Interviewer: The site on this MADS-box domain-containing protein from flowering plants combines an exposed strand edge with a helix whose leucines lie among charged side chains. How does a binder cover the greasy surface while accommodating those charges and the backbone's need for hydrogen bonds?

The target is: MGRGKVELKRIENKINRQVTFAKRRNGLLKKAYELSVLCDAEVALIIFSARGKLYEFCSGPSITKTLERYDRCSYGAQEGKLAGNDTEVRRTIIREVIYHYR

The starting minibinder, 63 residues long, is: MIKLFLSLSGSEDAEEQIRKFIREFKKQNKDPEEAERVAEKAEKIYEFMKELAKDNPFVSLII

Structure prediction before any mutation:
Amino acid sequence: MGRGKVELKRIENKINRQVTFAKRRNGLLKKAYELSVLCDAEVALIIFSARGKLYEFCSGPSITKTLERYDRCSYGAQEGKLAGNDTEVRRTIIREVIYHYR
Amino acid sequence: MIKLFLSLSGSEDAEEQIRKFIREFKKQNKDPEEAERVAEKAEKIYEFMKELAKDNPFVSLII
Repeated sequence: MGRGKVELKRIENKINRQVTFAKRRNGLLKKAYELSVLCDAEVALIIFSARGKLYEFCSGPSITKTLERYDRCSYGAQEGKLAGNDTEVRRTIIREVIYHYR
Repeated sequence: MIKLFLSLSGSEDAEEQIRKFIREFKKQNKDPEEAERVAEKAEKIYEFMKELAKDNPFVSLII
């Protein structure tokens, strides 16, 4: 049973990457949902792949609504105010996702 | 209401953000068993995000 290691590895790598990504994404979604129940919170998951594909999940009815609500409710206050790096990175990401789904 | 934003787009502060989330949850929730469950779930989420970030340059979770 002589299978070319390079050829087999290339095919397995493509298949394994697709299957592993879906399993890890689904596992992450399950954990995020479980955490949202524990914290009585909404969850939004955003994955932007190197291939330019966007994957998202929202426990509420609209990911854009969840993102807008999150931006409005940042810690309920400006705790750690003037730590603008995190806030501006968050705002930029929210805008990119909203723009993508226009 | 407790919010968490995790981003692994090459940011090394994602671990700090998860620790901050756990600290804030413990401040607002006095039930130690619930706080431990939240911390465990958050750590698992971070582990899954790290695995996804190996092949995806942008992974963000918002709670």

Designer: It lays its second helix along the target's helix and pairs its second strand with the target's strand at A44, I46 and F48. Every structure and outcome here comes from computation rather than measurement.

Interviewer: What happens with the binder edits F25->A and V59->I?

Designer: The candidate ranks lower than the start. Binder F25 rests against target C39, and binder V59 against target I47. Alanine may leave a gap, or isoleucine may crowd the strand, but the candidate has no reliable placement to inspect.

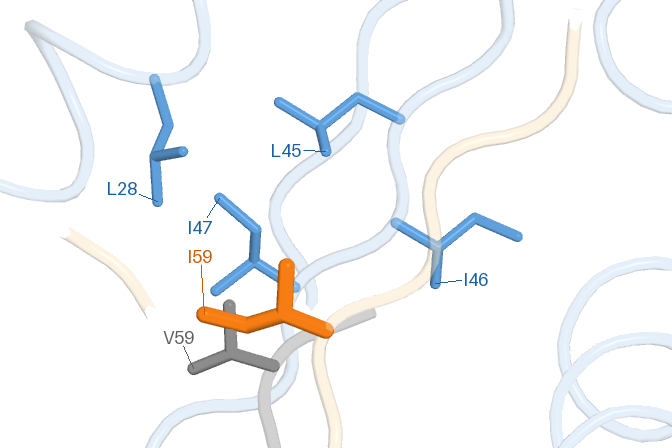
V59->I beside target L28, L45, I46 and I47, with the old side chain gray, the new one orange and the target's residues blue. In every panel, a dashed line is a polar contact in that particular model; the discussion ignores those that don't recur across predictions.

Interviewer: And F5->V with V38->W?

Designer: Lower too. In the incumbent, still the starting design, F5 meets target Y70 and R90, while V38 nestles among target L35, L38 and C39. The new binding arrangement is uncertain, so lost aromatic surface and excess tryptophan bulk are both only possible causes.

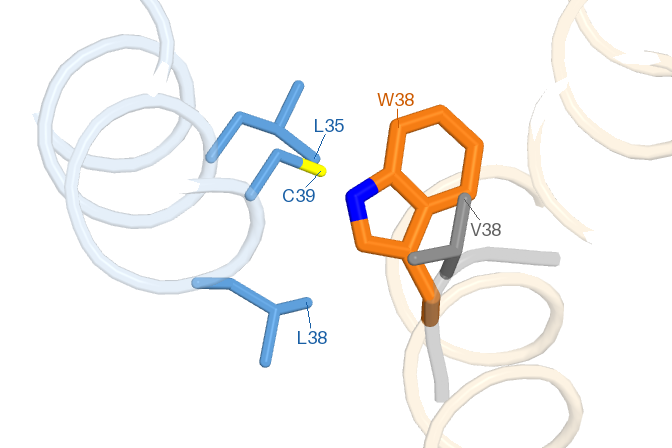
V38->W near target L35, L38 and C39.

Interviewer: How about K3->Y and E51->K?

Designer: That pair ranks below the incumbent, without a dependable pose. Binder K3 only grazes target C73, whereas binder E51 forms a salt bridge with target R24. Lysine would replace that attraction with repulsion, though the tyrosine could also contribute.

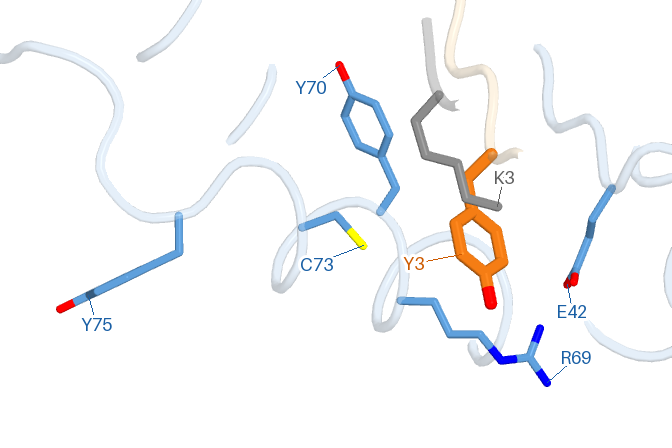
K3->Y with target Y70, C73 and Y75 nearby.

Interviewer: What of K41->L and P57->I?

Designer: This candidate ranks higher, and both edits carry forward. Binder K41 has a salt bridge to target E34 but sits close to the like charge of target K31. Leucine gives up both charge interactions and lies against those two residues and target L35, plausibly using the carbon stems of the charged side chains as greasy surface. In the binder's loop, isoleucine reaches target F21 and S49, where proline makes only glancing contact with the target. Either edit could supply the gain.

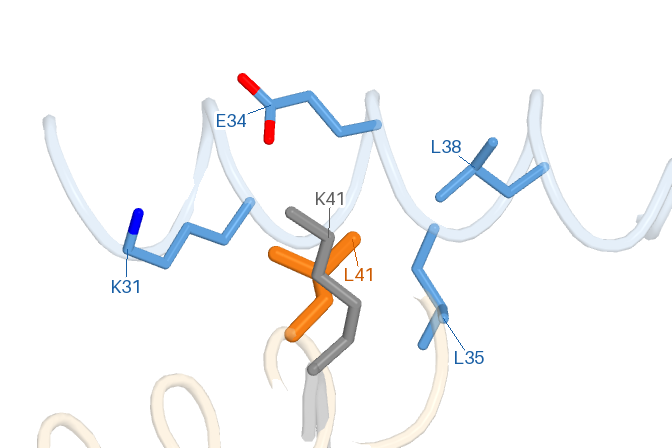
K41->L among target K31, E34, L35 and L38.

Interviewer: Where do L52->A and I63->R land?

Designer: Far lower than the new incumbent. Binder L52 touches target F21 and R24, and binder I63 touches target L35 and V43. One edit strips away nonpolar surface and the other brings charge to a greasy patch. Both are plausible costs, but no trustworthy complex emerges.

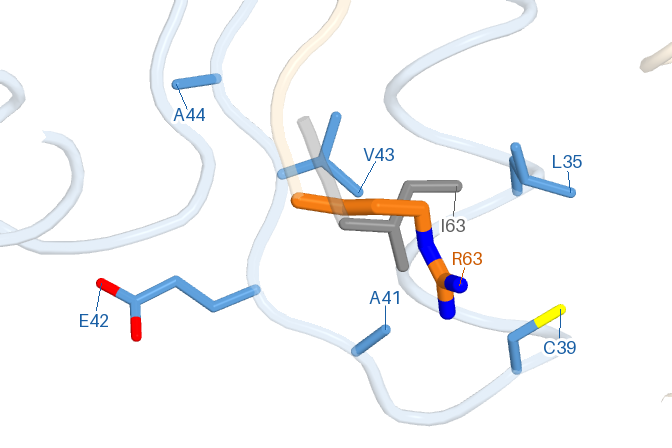
I63->R near target L35, C39 and V43.

Interviewer: Suppose the edits are F58->I and I63->N.

Designer: The candidate ranks lower, and its position on the target is unresolved. Binder F58 contacts target F48 through both its ring and a backbone hydrogen bond. Isoleucine could keep the bond but lacks the ring, while asparagine puts a polar amide by target L35 and V43. Their effects cannot be separated.

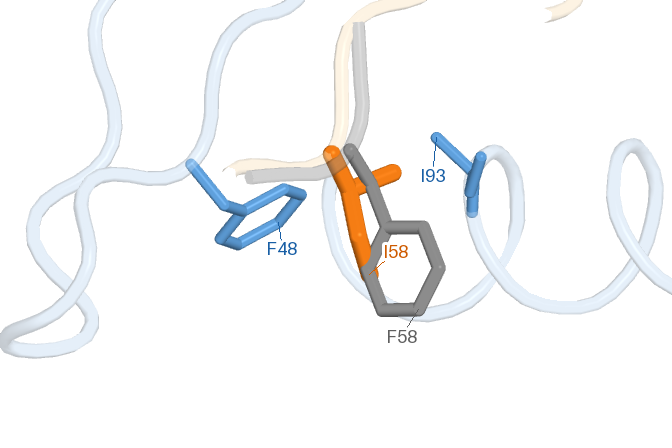
F58->I beside target F48 and I93.

Interviewer: What do I45->Q and N56->I do?

Designer: They rank far lower, leaving no credible docked structure. In the incumbent's second helix, I45 sits against target L28, K31 and L35, whereas its loop residue N56 just brushes target A50. I suspect the glutamine, since an amide between leucines sheds water without finding good hydrogen-bond partners.

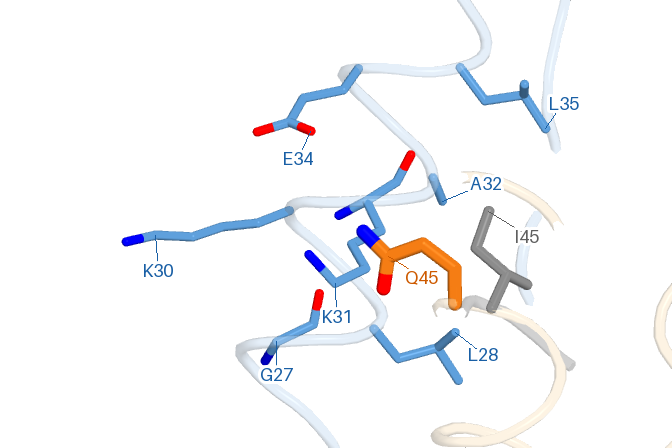
I45->Q near target L28, K31 and L35, with the candidate overlaid on the earlier design's pose.

Interviewer: And I45->Q paired with S60->L?

Designer: Again far lower, with the pose in doubt. Binder S60 bonds to target I46 through its backbone, which leucine could in principle also do. Two steep falls sharing Q45 suggest that this binder position needs a nonpolar side chain, although that edit never appears alone.

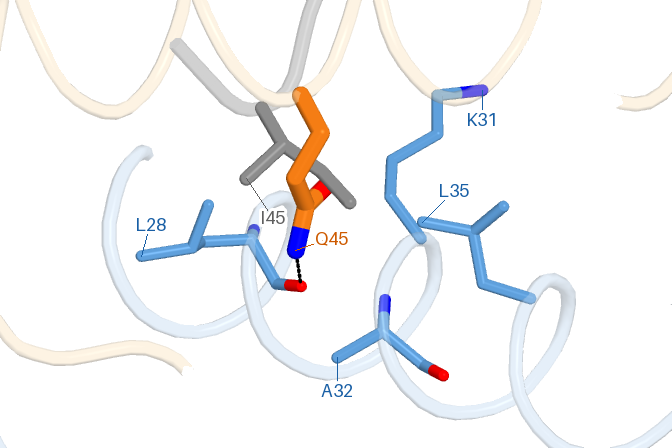
I45->Q beside target L28, K31, A32 and L35.

Interviewer: How does F48->I fare by itself?

Designer: It ranks higher and joins the incumbent. On the binder's second helix, phenylalanine contacts target R24, G27, L28 and K31, and isoleucine keeps all but G27. Elsewhere, binder R37 gains a salt bridge to target E34 and contact with target L38, and binder V38 reaches target L35. Binder I45, M49 and L52 lose touch with target L35, L28 and F21, respectively. The smaller side chain may let the helix settle differently.

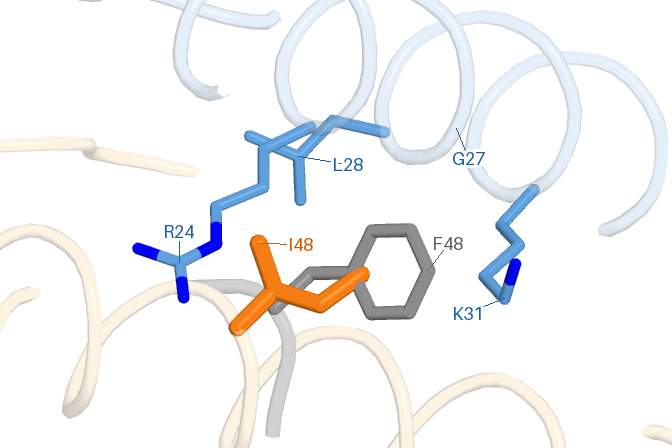
F48->I facing target R24, G27, L28 and K31.

Interviewer: What about I63->Q alone?

Designer: The ranking is lower. At the end of the binder's strand, glutamine retains the contact with target V43 and adds target L35. Binder I45, M49 and L52 recover their lost contacts, but binder R37 loses its salt bridge, binder V38 leaves target L35, and binder E34 leaves target L38. Together with the arginine and asparagine candidates, this suggests that polar groups suit this greasy corner poorly.

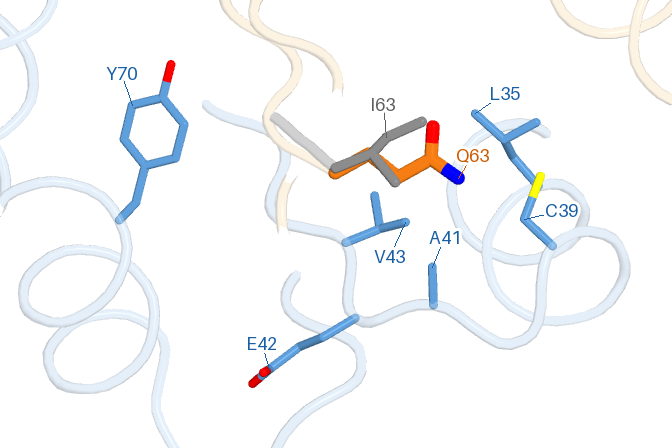
I63->Q near target L35, C39 and V43.

Interviewer: Take L52->K with I57->L.

Designer: That candidate falls far lower and cannot be placed with confidence. Binder L52 leans on target R24, so lysine would bring positive charges together. Binder I57 meets target F21 and S49, where leucine keeps the chemistry but alters the branching. Repulsion is the simpler explanation, though shape may matter too.

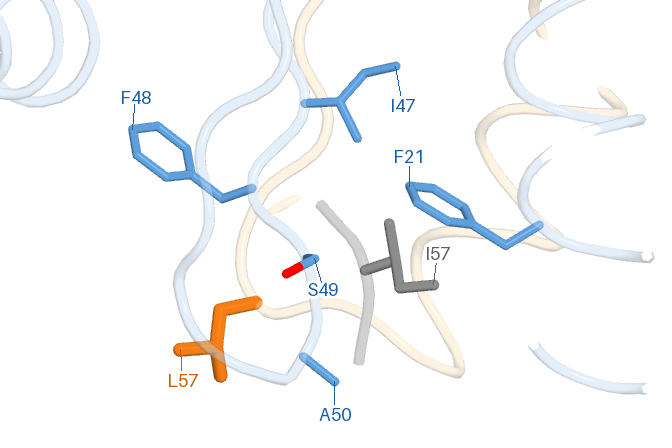
I57->L near target F21, I47 and S49, with the candidate overlaid on the earlier design's pose.

Interviewer: What comes of S60->Y and I62->F?

Designer: A higher rank, so the incumbent takes both. These binder strand positions keep their backbone bonds to target I46 and A44. Tyrosine adds side-chain contact with target I46, F48 and I93. Isoleucine's side chain reaches only target Y70, while phenylalanine also meets target A44, I46, L67, R90, I93 and I94. Binder F5 shifts from target I93 and I94 to V89. The rings appear to fill a largely nonpolar space between the target's strand and helices, but the credit belongs to the pair.

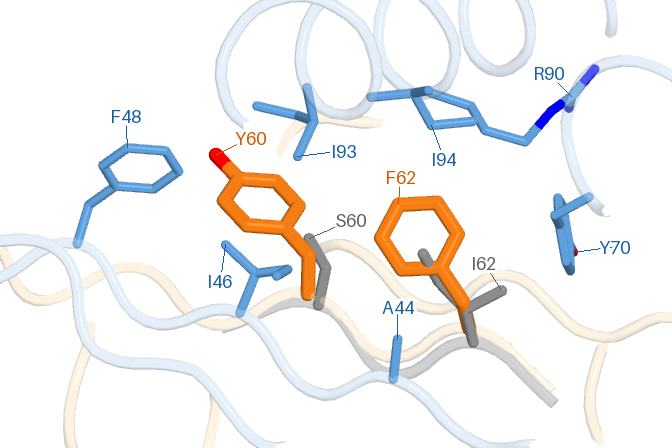
I62->F and S60->Y among target A44, I46, F48, Y70, R90, I93 and I94.

Interviewer: And K3->H with F62->V?

Designer: It ranks about level, so the incumbent stays. In the binder's opening loop, histidine keeps lysine's contact with target Y70 and adds C73 and S74. Valine preserves the backbone bond, but its side chain reaches only target L67 and Y70. Binder L61 loses target L45, and binder F5 trades target V89 for Y70, I93 and I94, perhaps compensating for the missing ring.

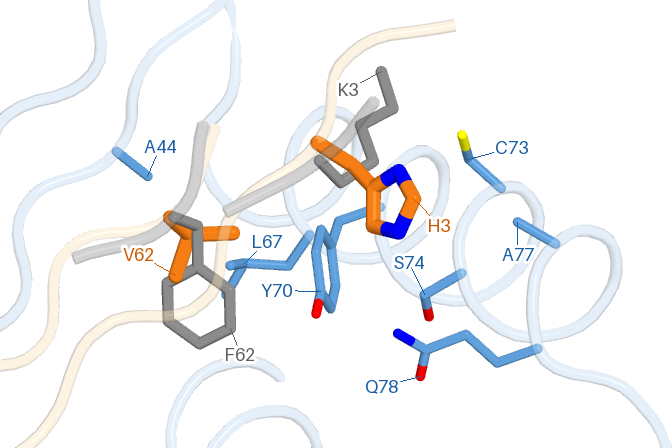
F62->V and K3->H near target A44, L67, Y70, C73 and S74.

Interviewer: How does K3->H go with E34->R?

Designer: The rank is essentially unchanged, and neither is kept. Histidine contacts target C73 in place of Y70. Binder position 34 touches target L38 as either glutamate or arginine, suggesting that the carbon stem matters more there than the charge.

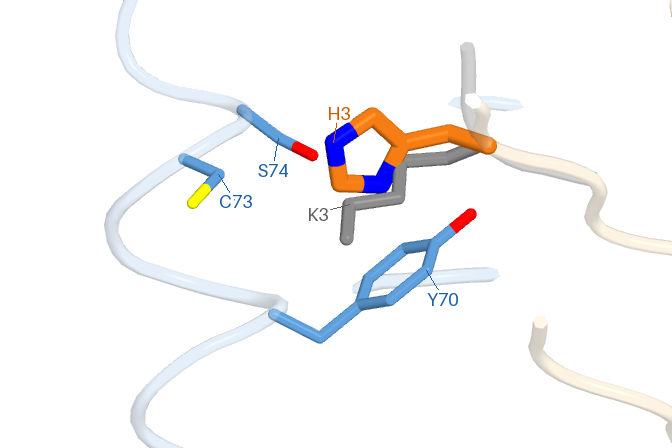
K3->H beside target Y70, C73 and S74.

Interviewer: And K3->H on its own?

Designer: It roughly ties with the incumbent and is left behind. Histidine loses lysine's contact with target Y70 and only skims C73, so that contact seems dispensable.

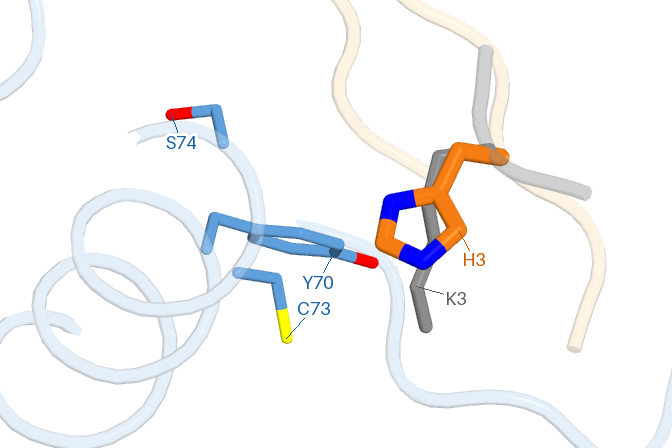
K3->H near target Y70, C73 and S74.

Interviewer: What about L52->M and F62->V?

Designer: Neither higher nor lower to speak of, so the incumbent stands. Methionine keeps leucine's contact with target R24 and extends to target F21 and L28. Valine again shrinks the side-chain contacts to target L67 and Y70, with binder F5 moving onto target Y70, I93 and I94. Both valine candidates retain binder Y60, which hints that it may matter more than the ring at 62.

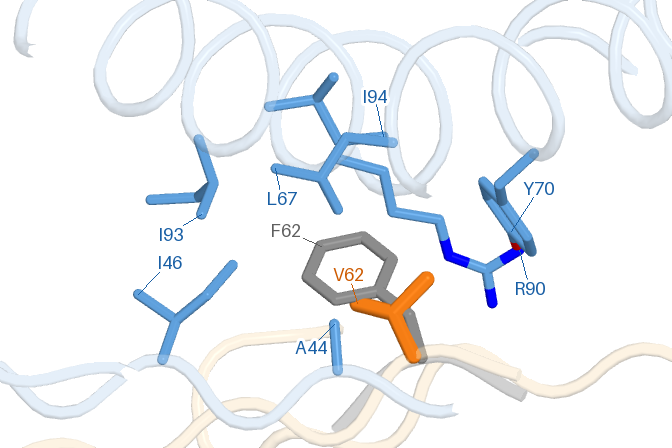
F62->V among target A44, I46, L67, Y70, R90, I93 and I94.

Interviewer: Where do K3->E and L52->H rank?

Designer: Far lower, with no convincing pose. Glutamate reverses the binder's charge beside target Y70, and histidine puts a polar ring against target R24. Candidates with alanine, lysine or histidine at binder position 52 all drop sharply, while the methionine candidate holds level. That points to a need for a sizeable nonpolar side chain, though each carries another edit.

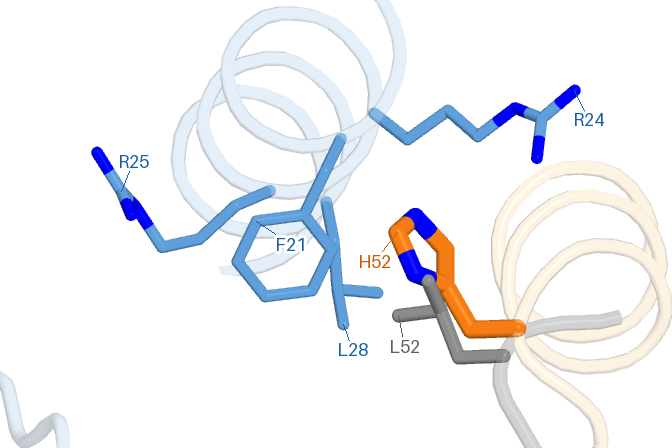
L52->H near target F21, R24, R25 and L28.

Interviewer: Which design is best overall?

Designer: The incumbent carrying K41->L, F48->I, P57->I, S60->Y and I62->F. It ranks far higher than the start, and its interface is confidently predicted.

Its sequence is: MIKLFLSLSGSEDAEEQIRKFIREFKKQNKDPEEAERVAELAEKIYEIMKELAKDNIFVYLFI

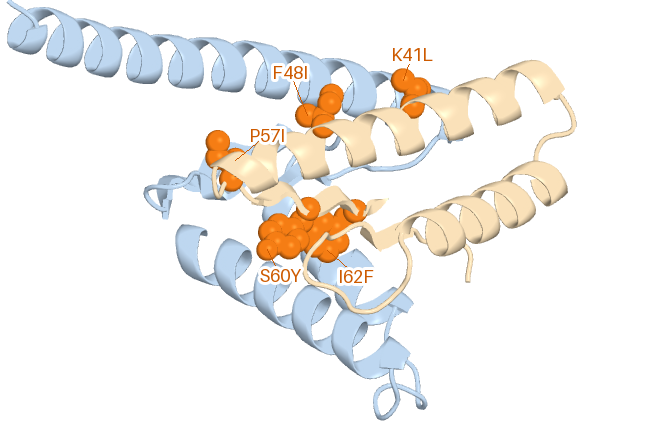
The whole final complex, with the target pale blue, the binder pale orange and side chains that differ from the start as orange spheres.

Interviewer: So what does this target want from a binder?

Designer: The predictions favor nonpolar side chains at binder positions 38, 41, 45, 48 and 52, covering the target's helix from R24 to C39, with isoleucine preferred over phenylalanine at 48. Binder F21 and F25 also cover target C39, and binder I57 meets target F21. The binder's strand pairs through its backbone at 58, 60 and 62. The favored design has tyrosine at 60 and a hydrophobic residue at 62, where valine appears tolerable, and keeps isoleucine at 63.

Binder positions 3 and 34 accept some variation. The predictions argue against a polar residue at binder position 63 and, less directly, against polarity at 45, a small or polar residue at 52, and positive charge facing target R24.